Nanobody replacements at the interface with FlgB

Target, flagellar basal body rod protein FlgB from Betaproteobacteria: MEATESVTLQLVSKALDAASLRQQAIAANIANVSTAGYRPVRVSFEDQLQAARSQLNTGGKLDASALSGLQPRLVETGETVAGDSTANLDMQTAELARNAIQYQALLKGLSHHFAMMGTIINEGKR

Starting nanobody, numbered sequentially along its chain: DVQLQESGGGLVQAGGSLRLSCAASGSISSIYLIGWWRQAPGKEREFVARILDGGTITLADSVKGRFTISIDSAENTLALQMNRLKPEDTAVYYCFALFRGNYWGQGTQVTVSS

In silico complex, binder last:
Amino acid sequence: MEATESVTLQLVSKALDAASLRQQAIAANIANVSTAGYRPVRVSFEDQLQAARSQLNTGGKLDASALSGLQPRLVETGETVAGDSTANLDMQTAELARNAIQYQALLKGLSHHFAMMGTIINEGKR
Amino acid sequence: DVQLQESGGGLVQAGGSLRLSCAASGSISSIYLIGWWRQAPGKEREFVARILDGGTITLADSVKGRFTISIDSAENTLALQMNRLKPEDTAVYYCFALFRGNYWGQGTQVTVSS
Repeated sequence: MEATESVTLQLVSKALDAASLRQQAIAANIANVSTAGYRPVRVSFEDQLQAARSQLNTGGKLDASALSGLQPRLVETGETVAGDSTANLDMQTAELARNAIQYQALLKGLSHHFAMMGTIINEGKR
Repeated sequence: DVQLQESGGGLVQAGGSLRLSCAASGSISSIYLIGWWRQAPGKEREFVARILDGGTITLADSVKGRFTISIDSAENTLALQMNRLKPEDTAVYYCFALFRGNYWGQGTQVTVSS
């Protein structure tokens, strides 16, 4: 199904954008770990997906039209920087590592998707 | 890369006003976060105000009601309107942008005399 595969590729592309923005947000949080009054930022993408699903009355699936309106954005976490900057730094560093792993997994999943497409085409040419 | 240049600092009496500007080398609408930080002598850097790319504005509690942050798209500048200035507002004010990295301006001095 080409429409379903197109939606999947768009979703993966937006997820990669979200991971890239999240890396930058974490870098900003780390740079400000000791800054008084600073509120950490996070990327809002998964929240937008959940909200979009809850608004759809078509079995909870996203179509290309609903997906085109979803974009990764920066939002505040609602927390202020606490006094223990070492613990805050450790938390942000762990989040950075998790985000890097997620980014690589998305890239690998995308590569497998294209490899599967190539296999299907070759089998059809038998 | 983004280059940031602050202007508008100076000496002002308590109760007075100043308007700081920050010129950005790239389109300011493509920046994910842009704002103002300040550092007084002998103190840690302190958050003042910022705008996220979705338009959300956050001000530090110490400046709420006195400071206003805005973007002038035509001039491609970030502005900080500072009213009812206090001696405690004396600091070097830095523009900061999050884009494809973290970028700081060189700072502009604001001095509020009593």

All structures here are computer models, and the effects on binding are predicted from them rather than measured.

1. Is the interaction likely to be reinforced by Tyr32→His in CDR1 and Gly54→Lys in CDR2, where the tyrosine rests on FlgB's Leu21 and Leu74 and the glycine grazes its Arg73? Yes, likely reinforced, and this mutant becomes the current lead. His32 keeps both leucine contacts, Lys54 lies against Arg73, and the nanobody's Arg100 gains a backbone hydrogen bond to FlgB's Gln24. The long lysine chain may supply packing that glycine cannot, though the two replacements are not tested apart here.

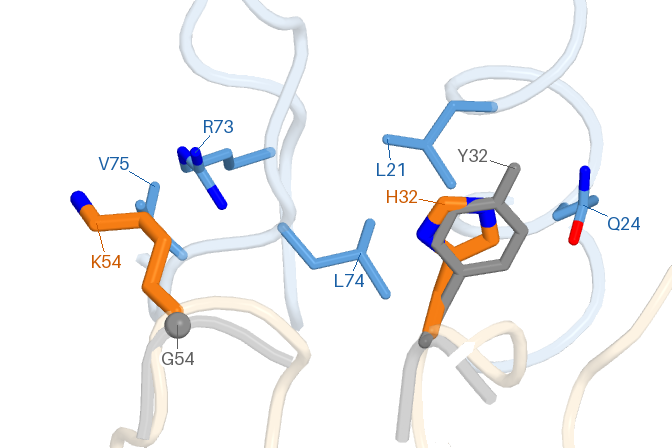
Tyr32→His and Gly54→Lys near FlgB's Leu21, Arg73 and Leu74, with old side chains gray, new ones orange and target residues blue. Throughout, dashed lines are the polar contacts of just the one model drawn; the text goes by what most predictions agree on, which may be fewer bonds.

2. Should I expect His32→Lys, Leu52→Val, Asp53→Ser and Lys54→Leu to leave binding intact, or change it? His32 touches FlgB's Leu21 and Leu74, Leu52 covers its Val41, Leu74 and Val75, and the other two meet its Arg73. Expect a change, much for the worse, so the current lead stays. The mutant cannot be placed reliably on the target. A charge beside the leucines and a shorter side chain at 52 may both suit this hydrophobic surface poorly.

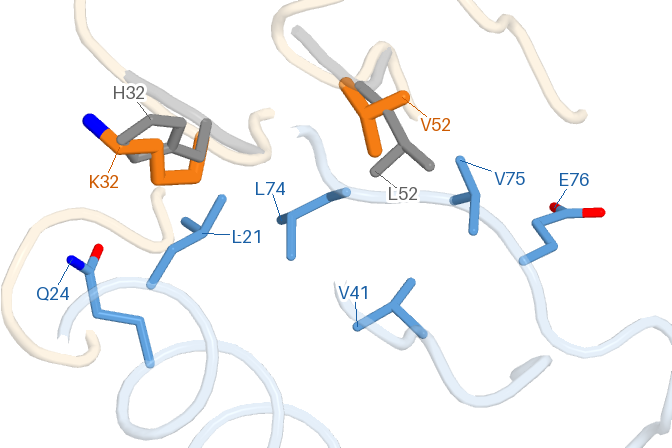
Leu52→Val and His32→Lys, overlaid on the current lead's pose near FlgB's Leu21, Val41, Leu74 and Val75.

3. Which direction does predicted binding move with Leu98→Asp, at a CDR3 position that leans on Gln24 and Ala28 of a FlgB helix? Steeply downward, and the replacement is dropped. No dependable complex emerges. Aspartate probably removes nonpolar packing while pushing a charge against a surface that offers little to compensate for the water it must shed.

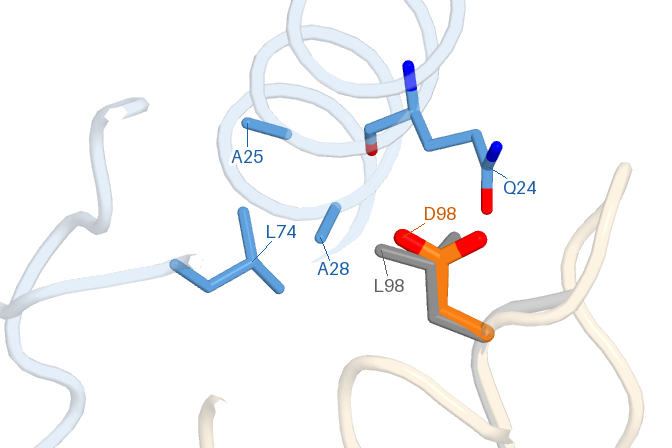
Leu98→Asp, overlaid on the current lead's pose near FlgB's Gln24 and Ala28.

4. Could you tell me whether Leu52→Tyr, replacing the CDR2 leucine that covers FlgB's Val41, Leu74 and Val75, tends to improve or spoil binding? It is predicted to improve it, and Tyr52 joins the current lead. The tyrosine keeps Leu74 and trades the valines for packing and a hydrogen bond with FlgB's Glu76. The nanobody's Asp53 gains a salt bridge to Arg73, its Gly101 a backbone hydrogen bond to Gln24, and its Glu46 a contact with Ala36, while Lys54 leaves FlgB's Arg73 and Leu98 leaves its Ala28. The added polar bonds plausibly outweigh the lost packing.

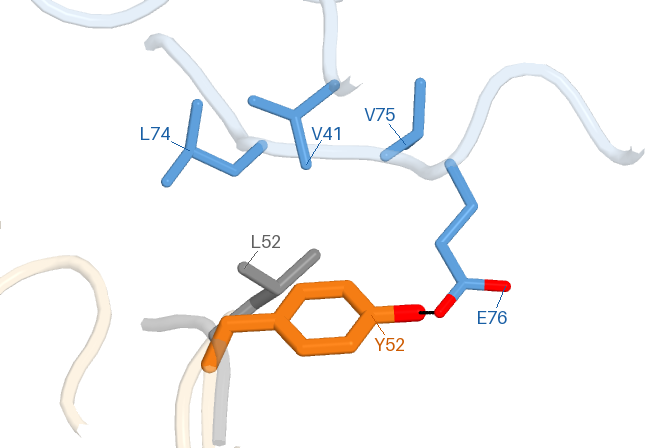
Leu52→Tyr near FlgB's Val41, Leu74, Val75 and Glu76.

5. Is the interaction likely to be reinforced by His32→Tyr, Lys54→Gly and Asn102→Gln? At this point His32 touches FlgB's Leu21, Asn102 in CDR3 touches its Ala28, and Lys54 has no lasting partner. No, likely badly undermined, and the current lead stands. The models settle on no trustworthy arrangement. Tyr32 and Gly54 are both accommodated in the starting design, so any harm from them presumably depends on the surrounding sequence.

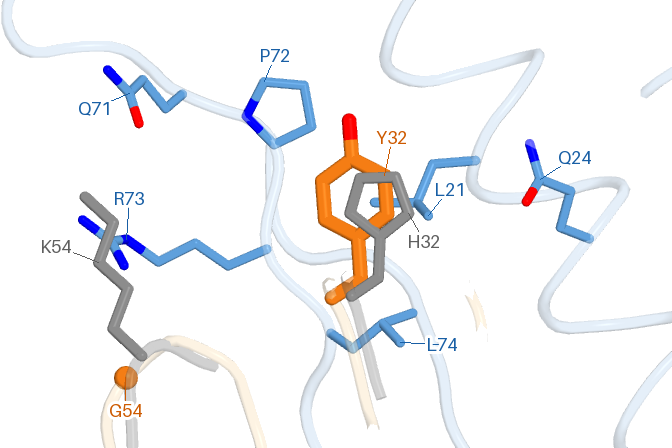
His32→Tyr and Lys54→Gly near FlgB's Leu21, Gln71, Arg73 and Leu74.

6. Should I expect Lys54→Gly alone, removing a side chain with no persistent hold on FlgB, to leave binding intact or change it? Expect a large change for the worse, so Lys54 stays. The mutant has no reliable placement, and this replacement could by itself account for the previous result. The contacts do not explain why. Glycine may loosen CDR2 in a way that matters more with Tyr52 than with the original leucine.

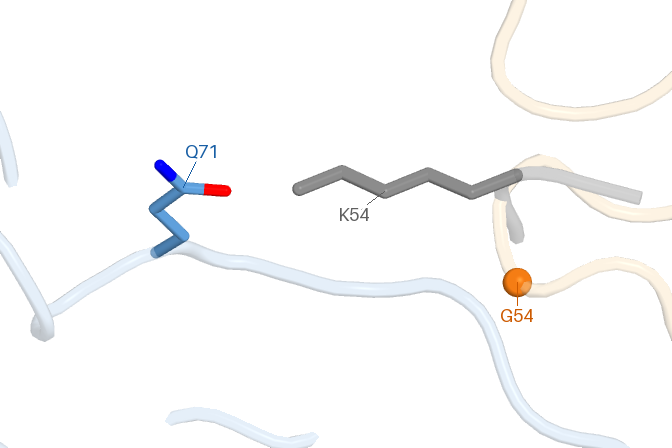
Lys54→Gly near FlgB's Gln71.

7. Which direction does predicted binding move with Tyr52→Leu and Asp53→Asn, when the tyrosine touches FlgB's Leu74 and bonds to its Glu76, and the aspartate forms a salt bridge with its Arg73? Nowhere; it stays about flat, and the current lead is kept. Leu52 meets Val41 and Leu74 on the target, while Asn53 touches Arg73 and Leu74 and hydrogen-bonds to the Leu74 backbone. His32 regains Leu74, but the nanobody's Glu46, Gly101 and Asn102 lose contacts. These gains and losses appear to cancel.

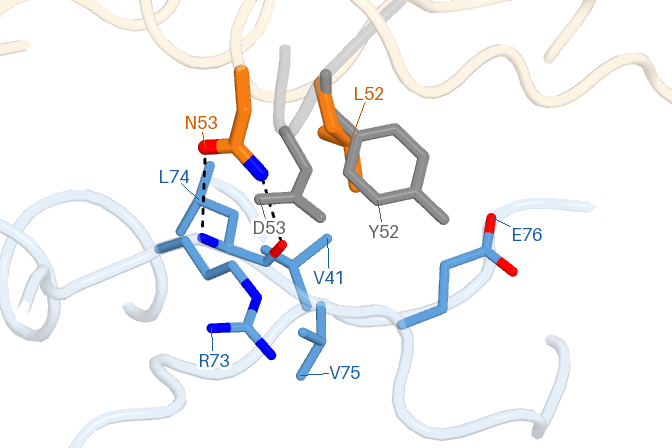
Tyr52→Leu and Asp53→Asn near FlgB's Val41, Arg73, Leu74 and Glu76.

8. Could you tell me whether Asp53→Asn, Gly55→Asp and Leu98→Ile tend to improve or spoil binding? Asp53 pairs with FlgB's Arg73, Gly55 in CDR2 has no regular contact, and Leu98 rests on FlgB's Gln24. They are predicted to improve it, and all three enter the current lead. Asn53 exchanges the salt bridge for a hydrogen bond to the target's Leu74 backbone, and Asp55 finds no steady partner. Ile98 and the nanobody's Phe96 reach Ala28, and Asn102 bonds to the backbone of FlgB's Gln24 and Ala28, although Tyr52 and Arg100 lose their hydrogen bonds and Glu46 its contact. The branched isoleucine may seat CDR3 better on the helix, but this mutant does not isolate it.

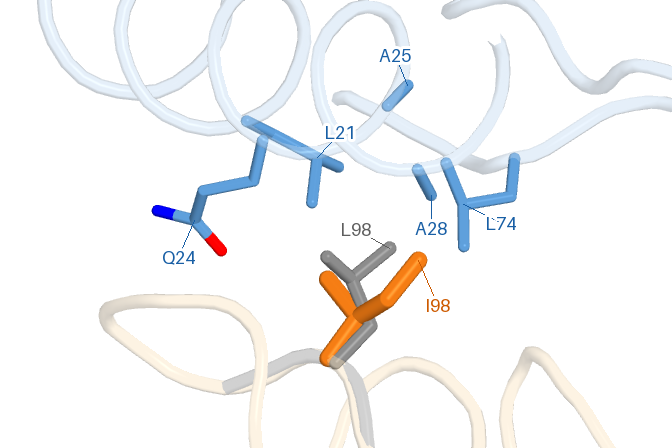
Leu98→Ile near FlgB's Leu21, Gln24, Ala28 and Leu74.

9. Is the interaction likely to be reinforced by Leu33→Phe, Arg50→Asn and Thr58→Tyr? Leu33 in CDR1 sits on FlgB's Leu74; in CDR2, Arg50 bonds to the target's Arg39 backbone and forms a salt bridge with its Glu76, which Thr58 also hydrogen-bonds. No, likely severely undermined, and none is kept. No credible bound position is found. Asparagine lacks arginine's reach and charge, and the two new rings may crowd the target's strand, so several causes are possible.

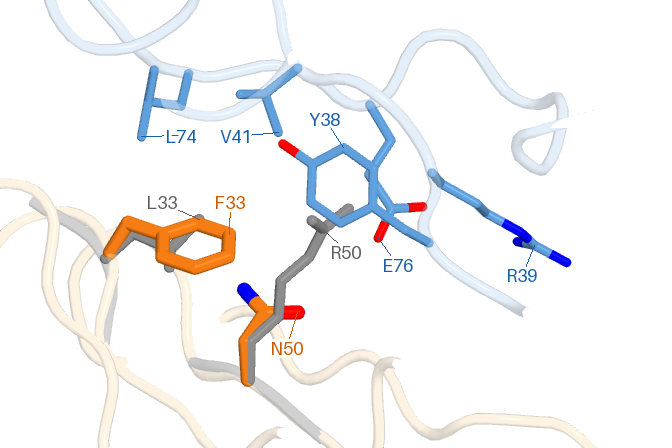
Leu33→Phe and Arg50→Asn, overlaid on the current lead's pose near FlgB's Arg39, Leu74 and Glu76.

10. Should I expect Arg50→His, Phe99→Asn and Gly101→His to leave binding intact, or change it? Arg50 links FlgB's Arg39 and Glu76, while in CDR3 Phe99 makes a backbone hydrogen bond to the target's Gln24 and Gly101 just brushes it. Expect a change, greatly for the worse, leaving the current lead in place. The modelled complex is too uncertain to read. A short, mostly neutral histidine probably cannot do the work of Arg50, though the CDR3 replacements may contribute.

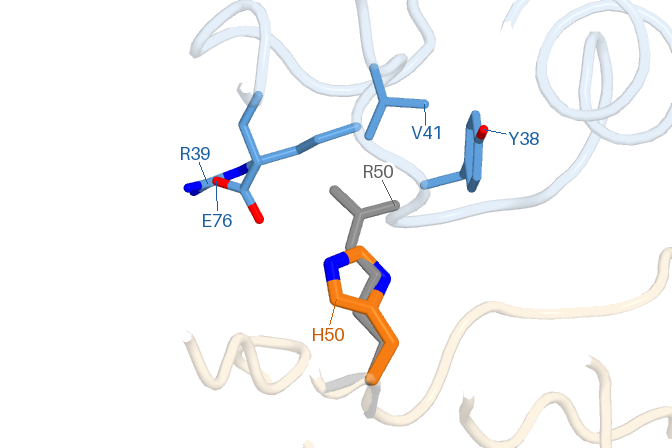
Arg50→His, overlaid on the current lead's pose near FlgB's Tyr38, Arg39 and Glu76.

11. Which direction does predicted binding move with Ile31→Phe, Tyr52→Leu, Asn53→Asp and Thr58→Asn? Ile31 in CDR1 has no consistent contact, Tyr52 lies on FlgB's Leu74 and Glu76, Asn53 engages its Arg73 and Leu74, and Thr58 bonds to its Glu76. Upward, and this mutant becomes the current lead. Leu52 covers the target's Val41, Leu74 and Val75, and Asp53 keeps both the Arg73 contact and the Leu74 backbone bond. Phe31 has no stable partner, and Asn58 only skims Glu76. His32 regains Leu74 and Gly101 its bond to Gln24, while Ile98 and Asn102 lose interactions with Ala28. Fuller hydrophobic coverage may help, but Leu52 is less favored than tyrosine in mutant 4, so context seems to matter.

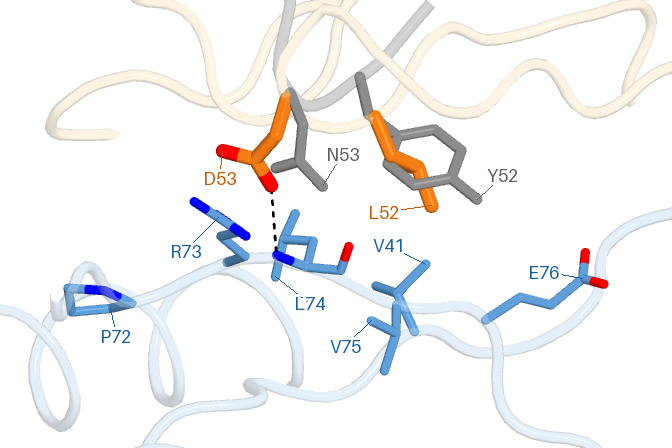
Tyr52→Leu and Asn53→Asp near FlgB's Val41, Arg73, Leu74 and Val75.

12. Could you tell me whether Arg50→Leu, Asp53→Thr and Phe99→Asn tend to improve or spoil binding? Arg50 holds FlgB's Arg39 and Glu76, Asp53 its Arg73 and Leu74, and Phe99 scarcely reaches its Gln24. They are predicted to spoil it badly and are discarded. The mutant finds no convincing fit. Leucine can make neither of arginine's polar bonds, a plausible cause, although Arg50 is again replaced alongside other residues.

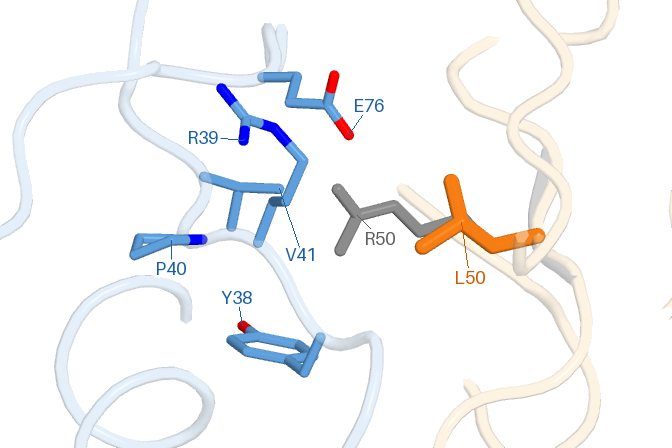
Arg50→Leu, overlaid on the current lead's pose near FlgB's Arg39, Val41 and Glu76.

13. Is the interaction likely to be reinforced by Leu52→Pro, Asn58→Asp, Phe96→Ile and Ile98→Pro? Leu52 covers FlgB's Val41, Leu74 and Val75, Asn58 grazes its Glu76, and Phe96 and Ile98 rest on its Ala28 and Gln24 respectively. No, likely heavily undermined, so the current lead carries on. There is no reliable complex to inspect. Prolines may distort both CDR2 and CDR3, and Asp58 would bring a negative charge close to that of Glu76.

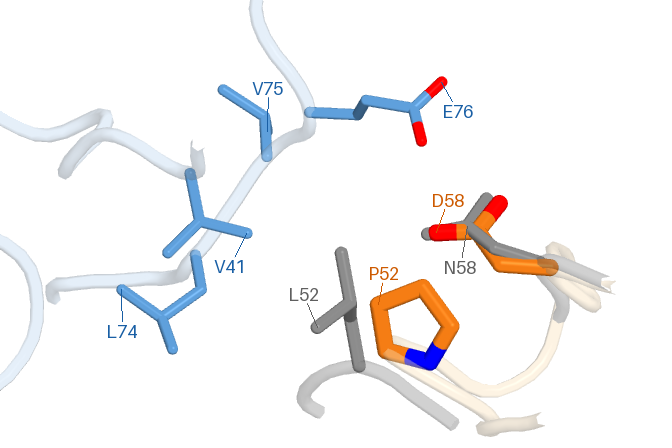
Leu52→Pro and Asn58→Asp, overlaid on the current lead's pose near FlgB's Val41, Leu74 and Glu76.

14. Should I expect Leu52→Arg and Asp53→Gly to leave binding intact or change it, given that the leucine lies on FlgB's Val41, Leu74 and Val75 and the aspartate engages its Arg73 and Leu74? Expect a change, far for the worse, and neither is carried forward. The nanobody's position on the target becomes uncertain. Arginine likely suits a hydrophobic patch beside the positive Arg73 poorly, and glycine removes a side chain while adding flexibility.

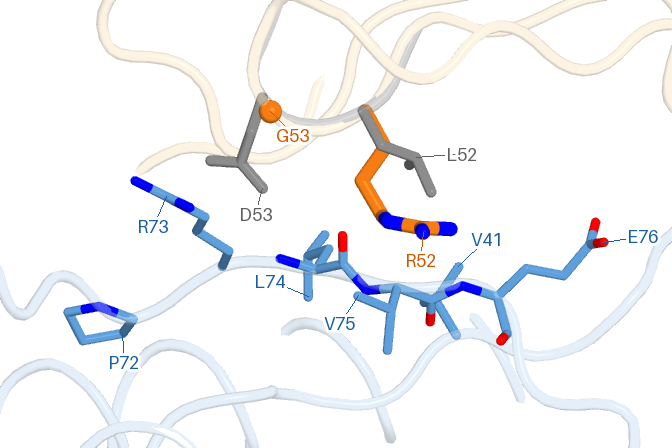
Leu52→Arg and Asp53→Gly, overlaid on the current lead's pose near FlgB's Val41, Arg73, Leu74 and Val75.

15. Which direction does predicted binding move with Asp53→His, where the aspartate touches FlgB's Arg73 and bonds to its Leu74 backbone? Downward, so Asp53 stays. His53 retains both interactions and also presses on Leu74, as Ile98 now does, but Leu52 loses the target's Val41 and Leu74. The bulkier ring may nudge its neighbor off the hydrophobic patch, and it also gives up a negative charge near Arg73.

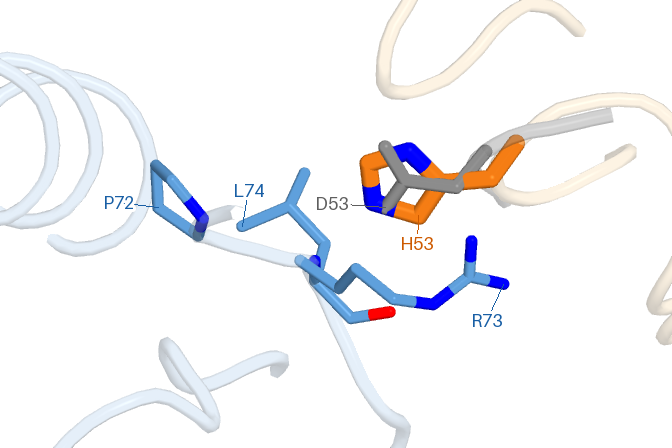
Asp53→His near FlgB's Pro72, Arg73 and Leu74.

16. Could you tell me whether Leu52→Phe, Asp53→Asn, Asn58→Leu and Ile98→Gly tend to improve or spoil binding? The old residues meet, in order, FlgB's hydrophobic patch, its Arg73 and Leu74, the edge of its Glu76, and its Gln24. They are predicted to spoil it severely, and the current lead is unchanged. No well-defined complex results. Earlier leads accommodate Asn53 and an aromatic ring at 52, so suspicion falls more on the missing side chain at 98 or the nonpolar Leu58 beside Glu76.

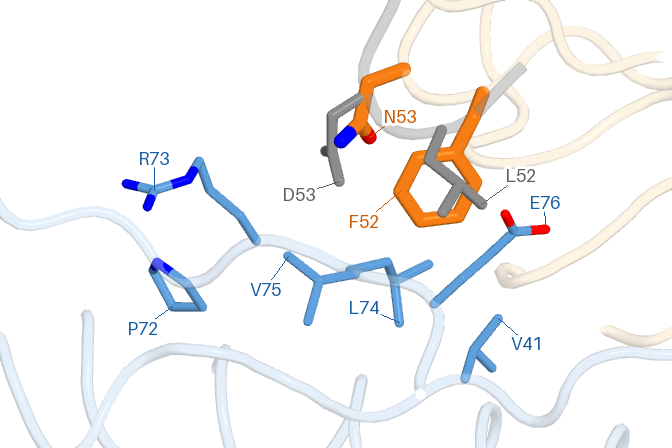
Leu52→Phe and Asp53→Asn near FlgB's Val41, Arg73, Leu74 and Val75.

17. Is the interaction likely to be reinforced by Ile98→Leu, which swaps the side chain resting on FlgB's Gln24 for its isomer? No, likely undermined, so Ile98 stays. Leu98 still touches Gln24, Arg100 gains a backbone bond to it, and Asn58 settles against the target's Glu76. However, Phe96 leaves FlgB's Ala28 and Asn102 loses its bond to the Gln24 backbone. Isoleucine's branch close to the main chain may position these CDR3 neighbors better.

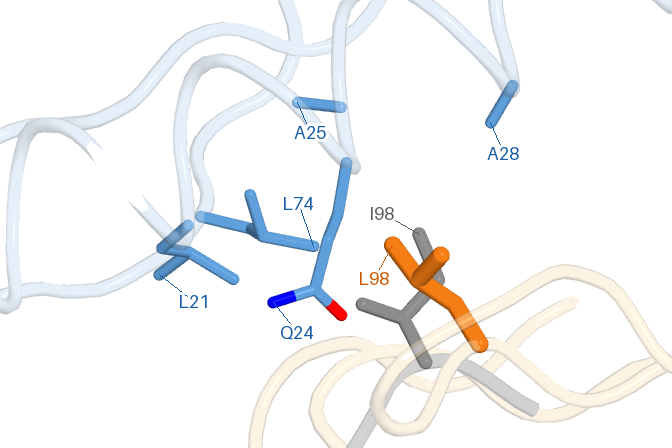
Ile98→Leu near FlgB's Leu21, Gln24, Ala28 and Leu74.

The best design overall is mutant 11, predicted to bind far better than the start: DVQLQESGGGLVQAGGSLRLSCAASGSISSFHLIGWWRQAPGKEREFVARILDKDTINLADSVKGRFTISIDSAENTLALQMNRLKPEDTAVYYCFAIFRGNYWGQGTQVTVSS

It carries Ile31→Phe, Tyr32→His, Gly54→Lys, Gly55→Asp, Thr58→Asn and Leu98→Ile, and its interface is modelled with confidence.

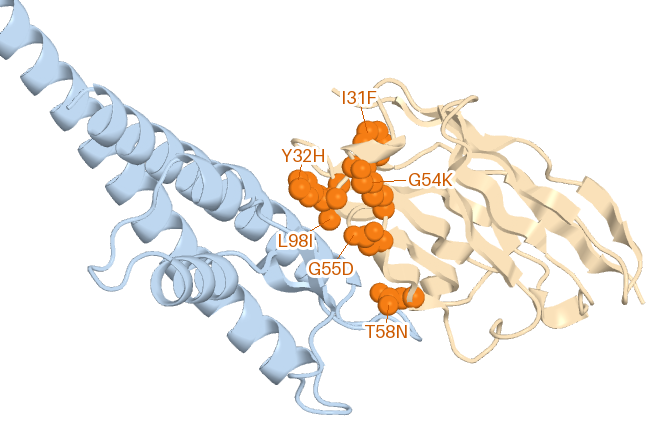
The whole final complex, with FlgB pale blue, the nanobody pale orange and side chains that differ from the start as orange spheres.

What does FlgB want from a binder? The predictions favor covering its Leu21, Val41, Leu74 and Val75 with the nanobody's His32, Leu33 and a sizeable uncharged residue at 52, leucine or tyrosine depending on context. Beside that patch they favor a small polar residue at 53, aspartate or asparagine, and Arg50 to span the target's Arg39 backbone and Glu76. Against the helix at Gln24 and Ala28, they prefer isoleucine to leucine at 98, supported by the nanobody's Phe96, Gly101 and Asn102. Framework residues Trp37 and Arg45 to Phe47 hold FlgB's Asn32 and Ala36 to Tyr38, though no mutant tests them. Lys54 is favored over glycine despite lacking a steady contact, while the separate value of Phe31, Asp55 and Asn58 is unknown.

Single replacements argue against aspartate at 98, glycine at 54 and, less strongly, histidine at 53. On the weaker evidence of combined replacements, the predictions also disfavor losing Arg50, placing arginine, valine or proline at 52, and placing glycine or proline at 98.